Designing a minibinder against a Mesotoga SAM hydroxide adenosyltransferase

The starting design was a 69-residue minibinder with a short strand and three helices, set against SAM hydroxide adenosyltransferase from an unclassified Mesotoga (the target sequence may be just one domain). All structures and outcomes here come from computational prediction, and real binding may differ.

Target sequence: MLAGIVGAVARIDKYGNVHTNIPMEAVVYAAIEAGDLVYVTMGTTTIMVPFVTTYGDVDRGQPLARYSDAHVLLAINYGNFAKTYGLEVGSPVYMGLVEKGAYKDELEIRHLVRRRKGRLRER

Starting design: APSVMRDLGSLSREELRRLFSRYYREAQRDARELARAAGESPEALRRAESNPEAEEAFFESMLRVVRSQ

Folding the sequences together gives this model.
């Protein structure tokens, strides 16, 4: 069953992250969760990004989607999403599920690595 | 109400157009209201206004994605 969400850019922060008006309730209803791969369509450009929990869940320079303040945030880890894709307040955004769990194993590995590094630094 | 479109693969182009047009307009209106509440300048709000050509291009891009699945 194919589902998708139409939203728009509500705010661009000082880092160029895109805060959309796509609420968590819509994402849950579309059966999208962390570890999934999603399409993001912006104007005539479409990219595939993982839905994740923090910026470090992708490599430097890679785009991602995550929650911020109960809405979808679009970002580039160590980058400017809005500038890269030419977005401004009011720009329309479509987000649709590509593949359930396509990034799940990668996400788990990254979380394990962060926990081990955190323990070492505590010394 | 979330702007979620379901069963996209089963919709005709005409049905998808109707659903898209409603949610596109709702999304634009909602984003403009949030931006206004956040104190965005009148210039930024004017730049965010939709036009028919931009709406059509966005619909065609979305349709390509939906049909590729």
């Amino acid at each position: 069953m194919l589902a998708g969400i139409v939203g728009a850019v509500a705010r661009i922060d000082k880092y160029g992250n895109v805060h959309t008006n796509i609420p968590m309730e819509a994402v849950v209803y579309a059966a999208i969760e962390a570890g999934d791969l999603v399409y993001v369509t912006m104007g005539t450009t479409t990219i595939m990004v993982p839905f994740v929990t923090t910026y470090g869940d992708v490599d430097r320079g890679q785009p991602l989607a995550r929650y911020s303040d109960a809405h979808v945030l679009l970002a580039i880890n160590y980058g400017n999403f809005a500038k890269t894709y030419g977005l401004e307040v009011g720009s329309p955004v479509y987000m649709g599920l590509v593949e359930k769990g396509a990034y799940k194993d990668e996400l788990e590995i990254r979380h394990l690595v962060r926990r081990r590094k955190g323990r070492l630094r505590e010394r | 109400a979330p702007s979620v479109m379901r069963d996209l693969g089963s919709l005709s182009r005409e049905e998808l157009r109707r659903l898209f047009s409603r949610y596109y307009r709702e999304a634009q209106r909602d984003a403009r209201e949030l931006a206004r509440a956040a104190g965005e300048s009148p210039e930024a709000l004017r730049r965010a206004e939709s036009n028919p050509e931009a709406e059509e291009a966005f619909f065609e891009s979305m349709l390509r994605v939906v049909r590729s699945q």

The binder's strand paired with the target's N-terminal stretch through backbone hydrogen bonds to Leu2 and Gly4. Its first helix lay across target Val6, Ala8, Ala10 and Asn21, while its third covered target Thr41, Pro92 and Tyr94. Each round mutated the current lead, initially this design, and was compared with it.

Round 1 changed three residues in the binder's third helix: Phe58 to Leu, Ser61 to Thr and Met62 to Ile. Phe58 had covered target Thr41, Gly43 and Pro92 through Tyr94, Ser61 had hydrogen-bonded to the target's Gly43 backbone, and Met62 had rested on target Tyr94. The ranking hardly moved, and the lead stayed. Leu58 covered less surface while Thr61 added packing on target Thr41, so gains and losses may have cancelled.

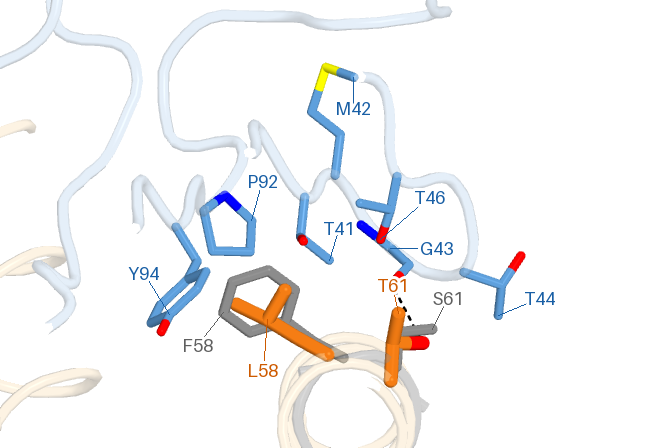
Phe58 to Leu and Ser61 to Thr near target Thr41, Gly43 and Pro92, with old side chains gray, new ones orange and target residues blue. Only one of the repeated predictions is pictured each time, with dashes for its possible hydrogen bonds; the discussion ignores those that don't recur across predictions.

Round 2 took binder Ser3 to Met, Leu8 to Trp, Gly9 to Ile and Ala48 to Gln. Of these loop residues, only Leu8 had made substantial contact, with target Leu2 and Ala3. The variant ranked far lower, had no reliable placement and was dropped. Added bulk around the strand may have disturbed its pairing.

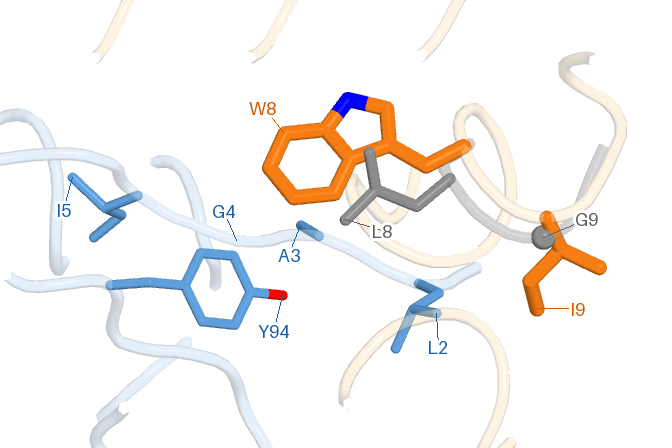
Leu8 to Trp and Gly9 to Ile, overlaid on the earlier pose beside target Leu2 and Ala3.

In round 3, binder Arg6 went to Met, Leu34 to Met, Phe58 to Arg and Arg64 to His. Arg6 had engaged target Tyr29, Leu34 target Ala10 and Asn21, and Phe58 the patch around target Pro92, while Arg64 had no lasting contact. The modelled interaction became much weaker, with no dependable pose. A charge on the largely nonpolar Pro92 patch was a plausible cause, though it was not tested alone.

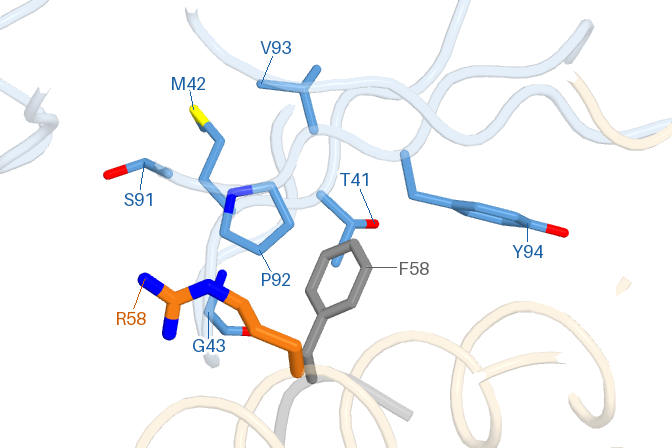
Phe58 to Arg among target Thr41, Pro92 and Tyr94.

Round 4 combined binder Pro2 to His, Phe20 to Val, Leu34 to Ile and Val66 to Phe. Apart from Leu34, on target Ala10 and Asn21, these had grazed the target at most. This set also ranked far lower and could not be placed with confidence. The contacts offered no clear explanation.

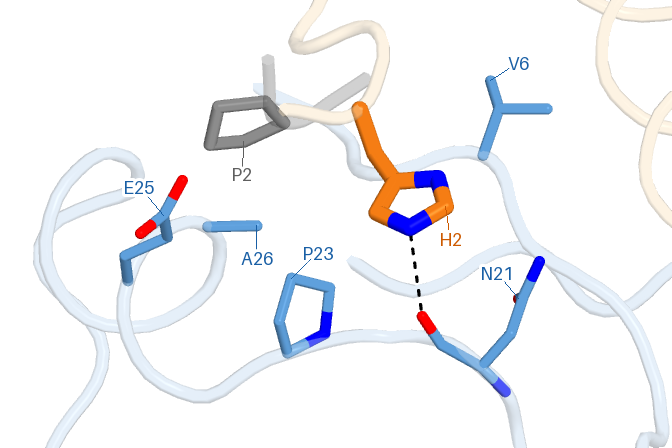
Pro2 to His near target Pro23, Glu25 and Ala26.

Round 5 brought binder Ser3 to Gly, Ala57 to Arg and Phe58 to Leu. Ser3 had brushed target Gly4 through Val6, Ala57 had skimmed target Gly43 and Thr44, and Phe58 had covered the Pro92 patch. The modelled interaction grew stronger, making this the current lead. Gly3 formed a backbone hydrogen bond with target Val6, Arg57 lay against target Thr44, and Leu58 held target Thr41, Pro92 and Tyr94. Glycine's flexibility may have let the strand pairing extend.

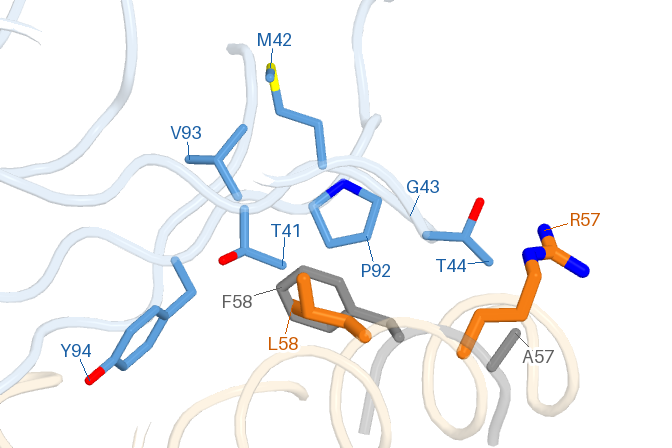
Phe58 to Leu and Ala57 to Arg beside target Thr41, Thr44 and Pro92.

Round 6 changed only Ala27 to Ser, in the binder's first helix, where the alanine had nestled against target Val6 and Gly7. The design ranked far lower, lacked a trustworthy pose and was set aside. In this lead, the hydroxyl may have found no suitable partner in a tight space.

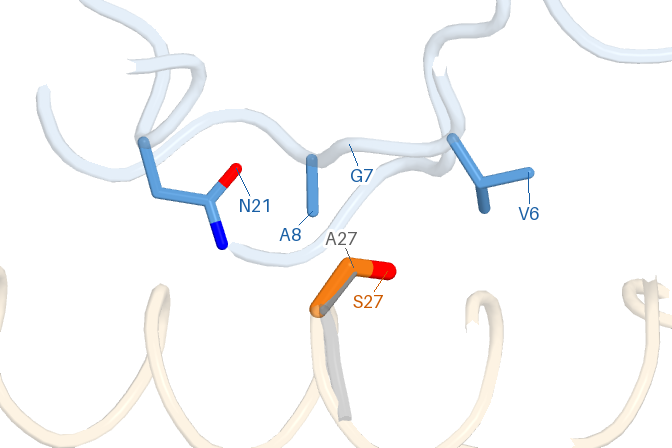
Ala27 to Ser beside target Val6, Gly7, Ala8 and Asn21.

Round 7 shortened binder Glu40 to Asp, in a loop that only grazed target Val89. The modelled interaction was much weaker, with no convincing placement, and Glu40 stayed. So light a contact did not explain the drop.

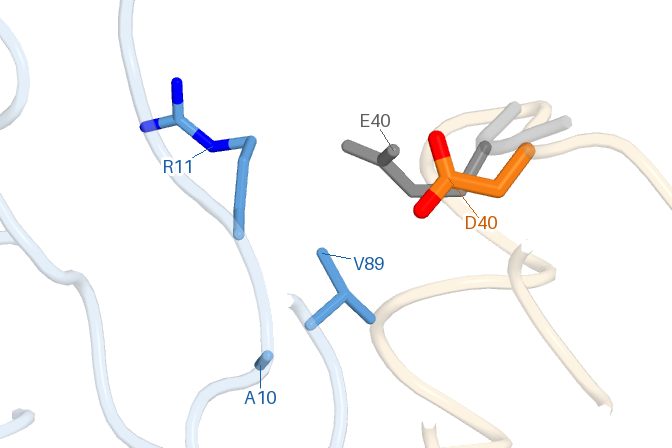
Glu40 to Asp, overlaid on the earlier pose near target Ala10, Arg11 and Val89.

Round 8 made binder Pro2 to Gly, Leu34 to Phe and Leu58 to Ala. Pro2 had brushed target Ala26, Leu34 had rested on target Ala10, and Leu58 on target Thr41, Pro92 and Tyr94. The variant fell far below the lead and had no reliable pose. Alanine may have been too small to cover the patch, although Phe34 could also have crowded its site.

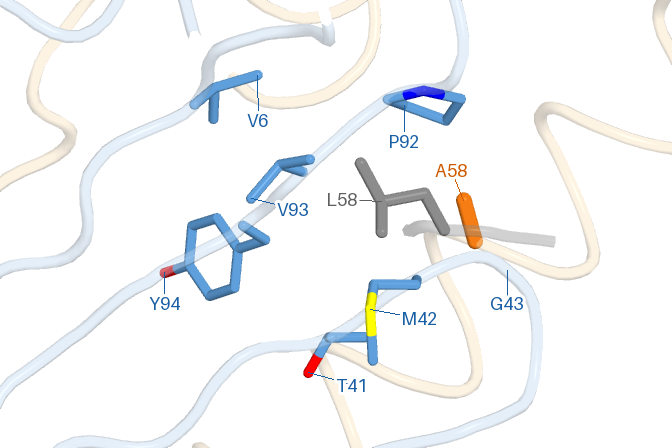
Leu58 to Ala facing target Thr41, Pro92 and Tyr94.

Round 9 paired binder Gln28 to Ile with Ala48 to Ile. Gln28 had hydrogen-bonded to the target's Gly90 backbone, and Ala48 had sat lightly by target Val89 and Gly90. The pair ranked higher and became the current lead. Ile48 settled onto both of those residues, while Ile28 only skimmed target Ala8 and Gly90. Nonpolar packing seemingly outweighed the loss of the hydrogen bond and of a salt bridge from binder Arg47 to target Glu88.

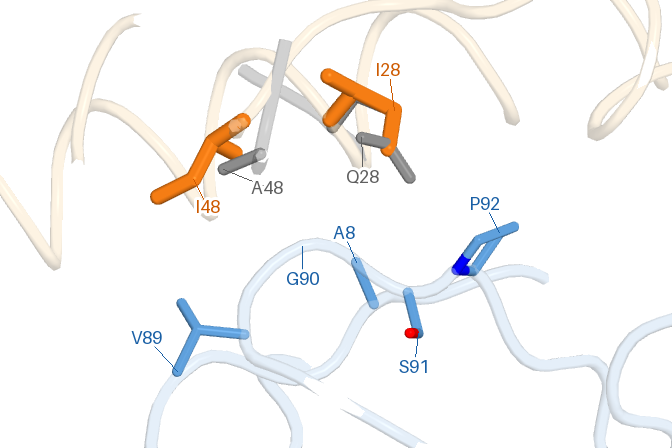
Gln28 to Ile and Ala48 to Ile around target Ala8, Val89 and Gly90.

Round 10 tried binder Asp7 to Asn, Gly9 to Arg, Ile28 to Val and Val66 to Ile. Asp7 had lain on target Met1 and bonded to the target's Leu2 backbone, while the others had made glancing contacts. The modelled interaction weakened sharply, the pose became uncertain, and the lead was kept. As in round 2, replacing Gly9 may have strained the loop, but neither round isolated it.

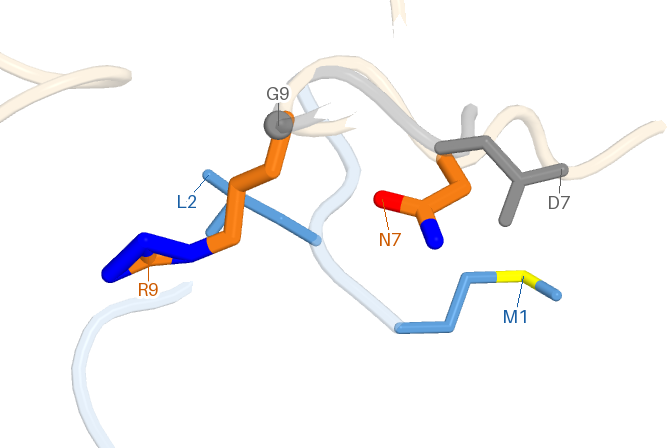
Gly9 to Arg and Asp7 to Asn, overlaid on the earlier pose by target Met1 and Leu2.

Round 11 again changed binder Ala27 to Ser, with the alanine still against target Val6 and Gly7. This time the design ranked higher and took over as the current lead. Ser27 hydrogen-bonded to the target's Val6 backbone and packed against Gly7 and Ala8, while binder Tyr24 gained a bond to the target's Gly90 backbone. Only Ile28 and Ile48 distinguished this variant from round 6, so they may have seated the helix where the hydroxyl could find a partner.

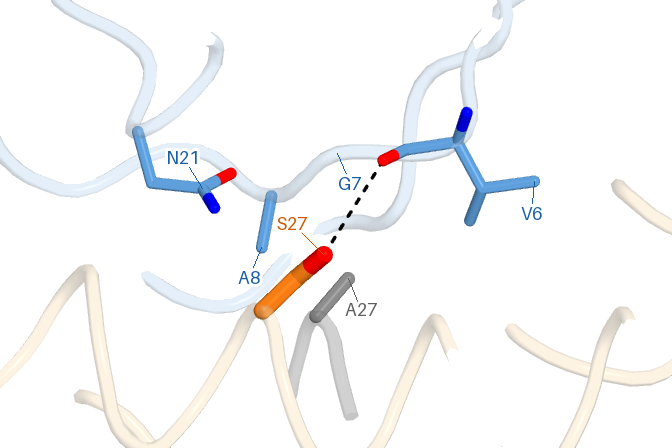
Ala27 to Ser next to target Val6, Gly7 and Ala8.

Round 12 changed binder Pro2 to Ala, Leu8 to Pro, Asp30 to Ser and Ser61 to Thr. On the target, Pro2 had touched Pro23, Leu8 had held Leu2 and Ala3, Asp30 had met Asn21, and Ser61 had bonded to the Gly43 backbone. The modelled interaction strengthened, and all four were carried forward. Ser30 hydrogen-bonded to target Asn21, and Thr61 kept the backbone bond while adding packing on target Thr41 and Thr44. These gains probably offset the lighter contacts of Ala2 and Pro8.

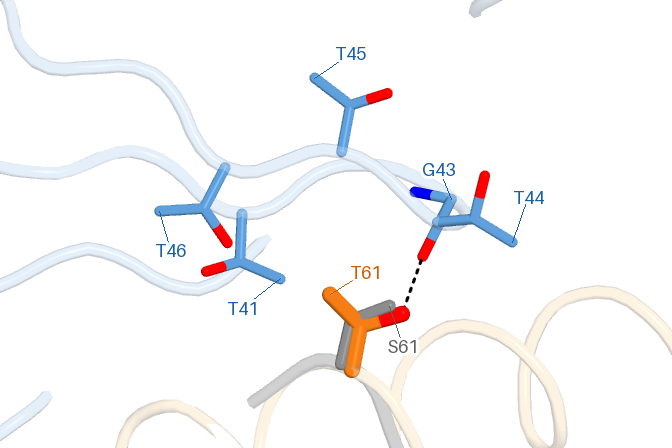
Ser61 to Thr beside target Thr41, Gly43 and Thr44.

Round 13 tested binder Ile28 to Lys, where the isoleucine had come to rest on target Gly90. It ranked far lower, so Ile28 remained. Lysine made no lasting contact, and binder Ser27 lost its packing on target Ala8. A flexible, charged side chain probably supported this part of the helix poorly.

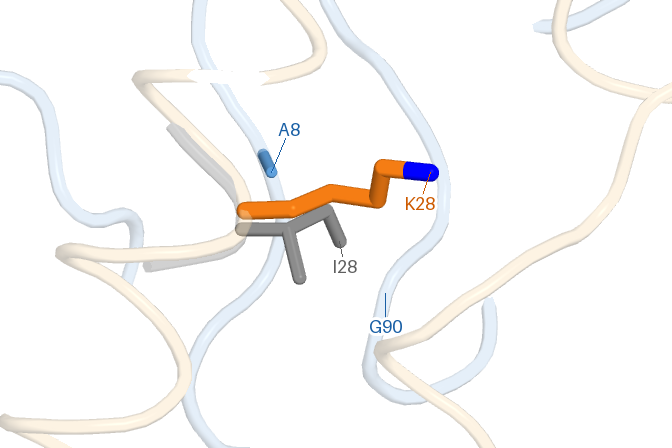
Ile28 to Lys near target Ala8 and Gly90.

Round 14 took binder Asp7 to Glu, Tyr23 to Glu and Arg57 to Val. Asp7 had paired with the target's Leu2 backbone, Tyr23 had covered target Val6, and Arg57 had skimmed target Gly43 and Thr44. A much weaker modelled interaction left the lead in place. Val57 packed on target Gly43, but Glu7 lost the backbone bond and Glu23 hardly reached target Val6, both likely costs.

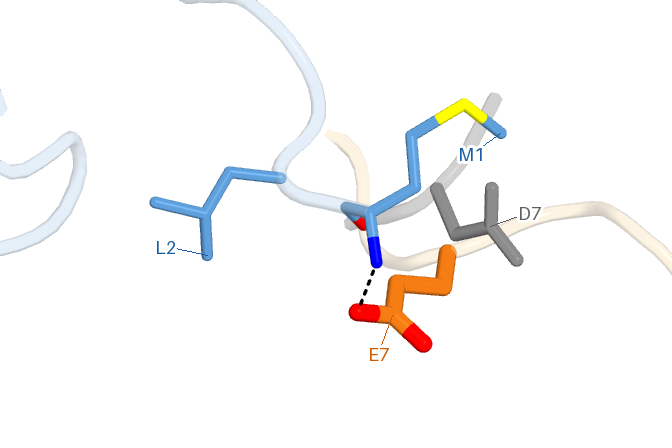
Asp7 to Glu beside target Met1 and Leu2.

In round 15, binder Tyr24 went to Arg and Ser30 to Val. Tyr24 had bonded to the target's Gly90 backbone and lain on its Pro92, and Ser30 had bonded to target Asn21. The variant ranked far lower and was discarded, with no credible pose. Losing the ring on the proline, the serine hydroxyl, or both could account for that.

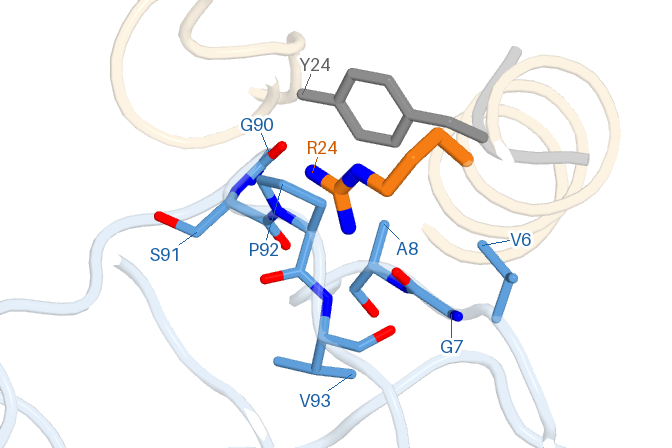
Tyr24 to Arg, overlaid on the earlier pose near target Gly90 and Pro92.

Round 16 made binder Ile48 to Trp and Leu58 to Glu. Ile48 had rested on target Val89, and Leu58 on target Thr41, Met42, Pro92 and Val93. The modelled interaction weakened greatly and no reliable pose emerged. Burying a carboxylate at position 58 was probably costly, though the bulky tryptophan may have contributed.

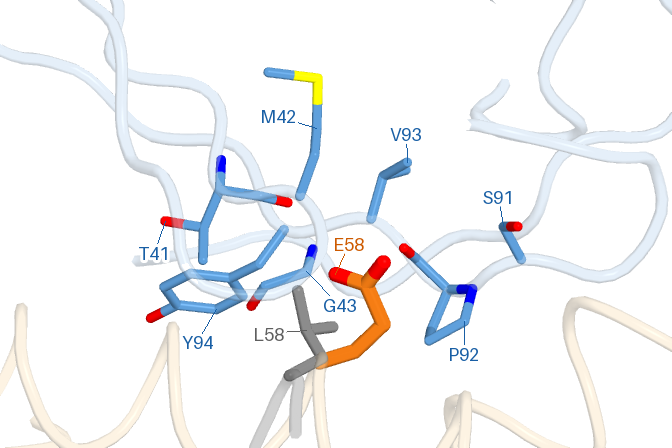
Leu58 to Glu, overlaid on the earlier pose among target Thr41, Met42, Pro92 and Val93.

Round 17 changed Arg6 to Lys in the binder's strand, where the arginine had packed against and hydrogen-bonded to target Tyr29. The ranking was essentially unchanged, and Arg6 was kept. Lysine preserved both interactions and also touched target Met1, suggesting that either long basic side chain would serve.

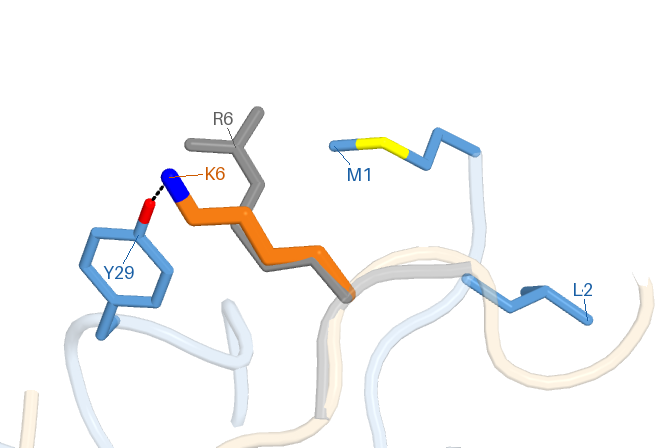
Arg6 to Lys beside target Met1, Leu2 and Tyr29.

The best design overall was the one from round 12, which carried the mutations of rounds 5, 9, 11 and 12. It ranked far higher than the start, and its interface was predicted with confidence.

Final design: AAGVMRDPGSLSREELRRLFSRYYRESIRSARELARAAGESPEALRRIESNPEAEERLFETMLRVVRSQ

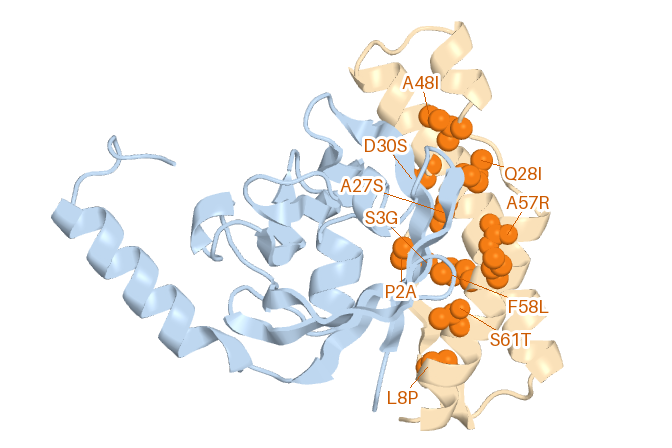
The final complex, with the target pale blue, the binder pale orange and side chains that differ from the start as orange spheres.

For this target, the predictions favored a binder strand paired with the backbone of target Leu2, Gly4 and Val6, with Gly at binder position 3, Asp at 7, and Arg or Lys at 6 against target Tyr29. In the binder's first helix, they favored aromatic residues at 20 and 23 over target Val6, Tyr24 on target Pro92, Ile28 on target Gly90 and Ser30 at target Asn21. Ser27 helped only once Ile28 and Ile48, the latter on target Val89, were present. The binder's third helix did well with a sizeable hydrophobic residue such as Leu at 58, Thr61 bonding to the target's Gly43 backbone, and nonpolar side chains at 62, 65 and 66 over target Tyr39 and Tyr94.

The predictions most directly disfavored Lys at binder position 28 and Asp at 40. Charged or very small residues at 58, charged replacements for Tyr23 or Tyr24, and substitutions at Gly9 or Leu34 also accompanied large drops, but always alongside other mutations, so those warnings were less certain.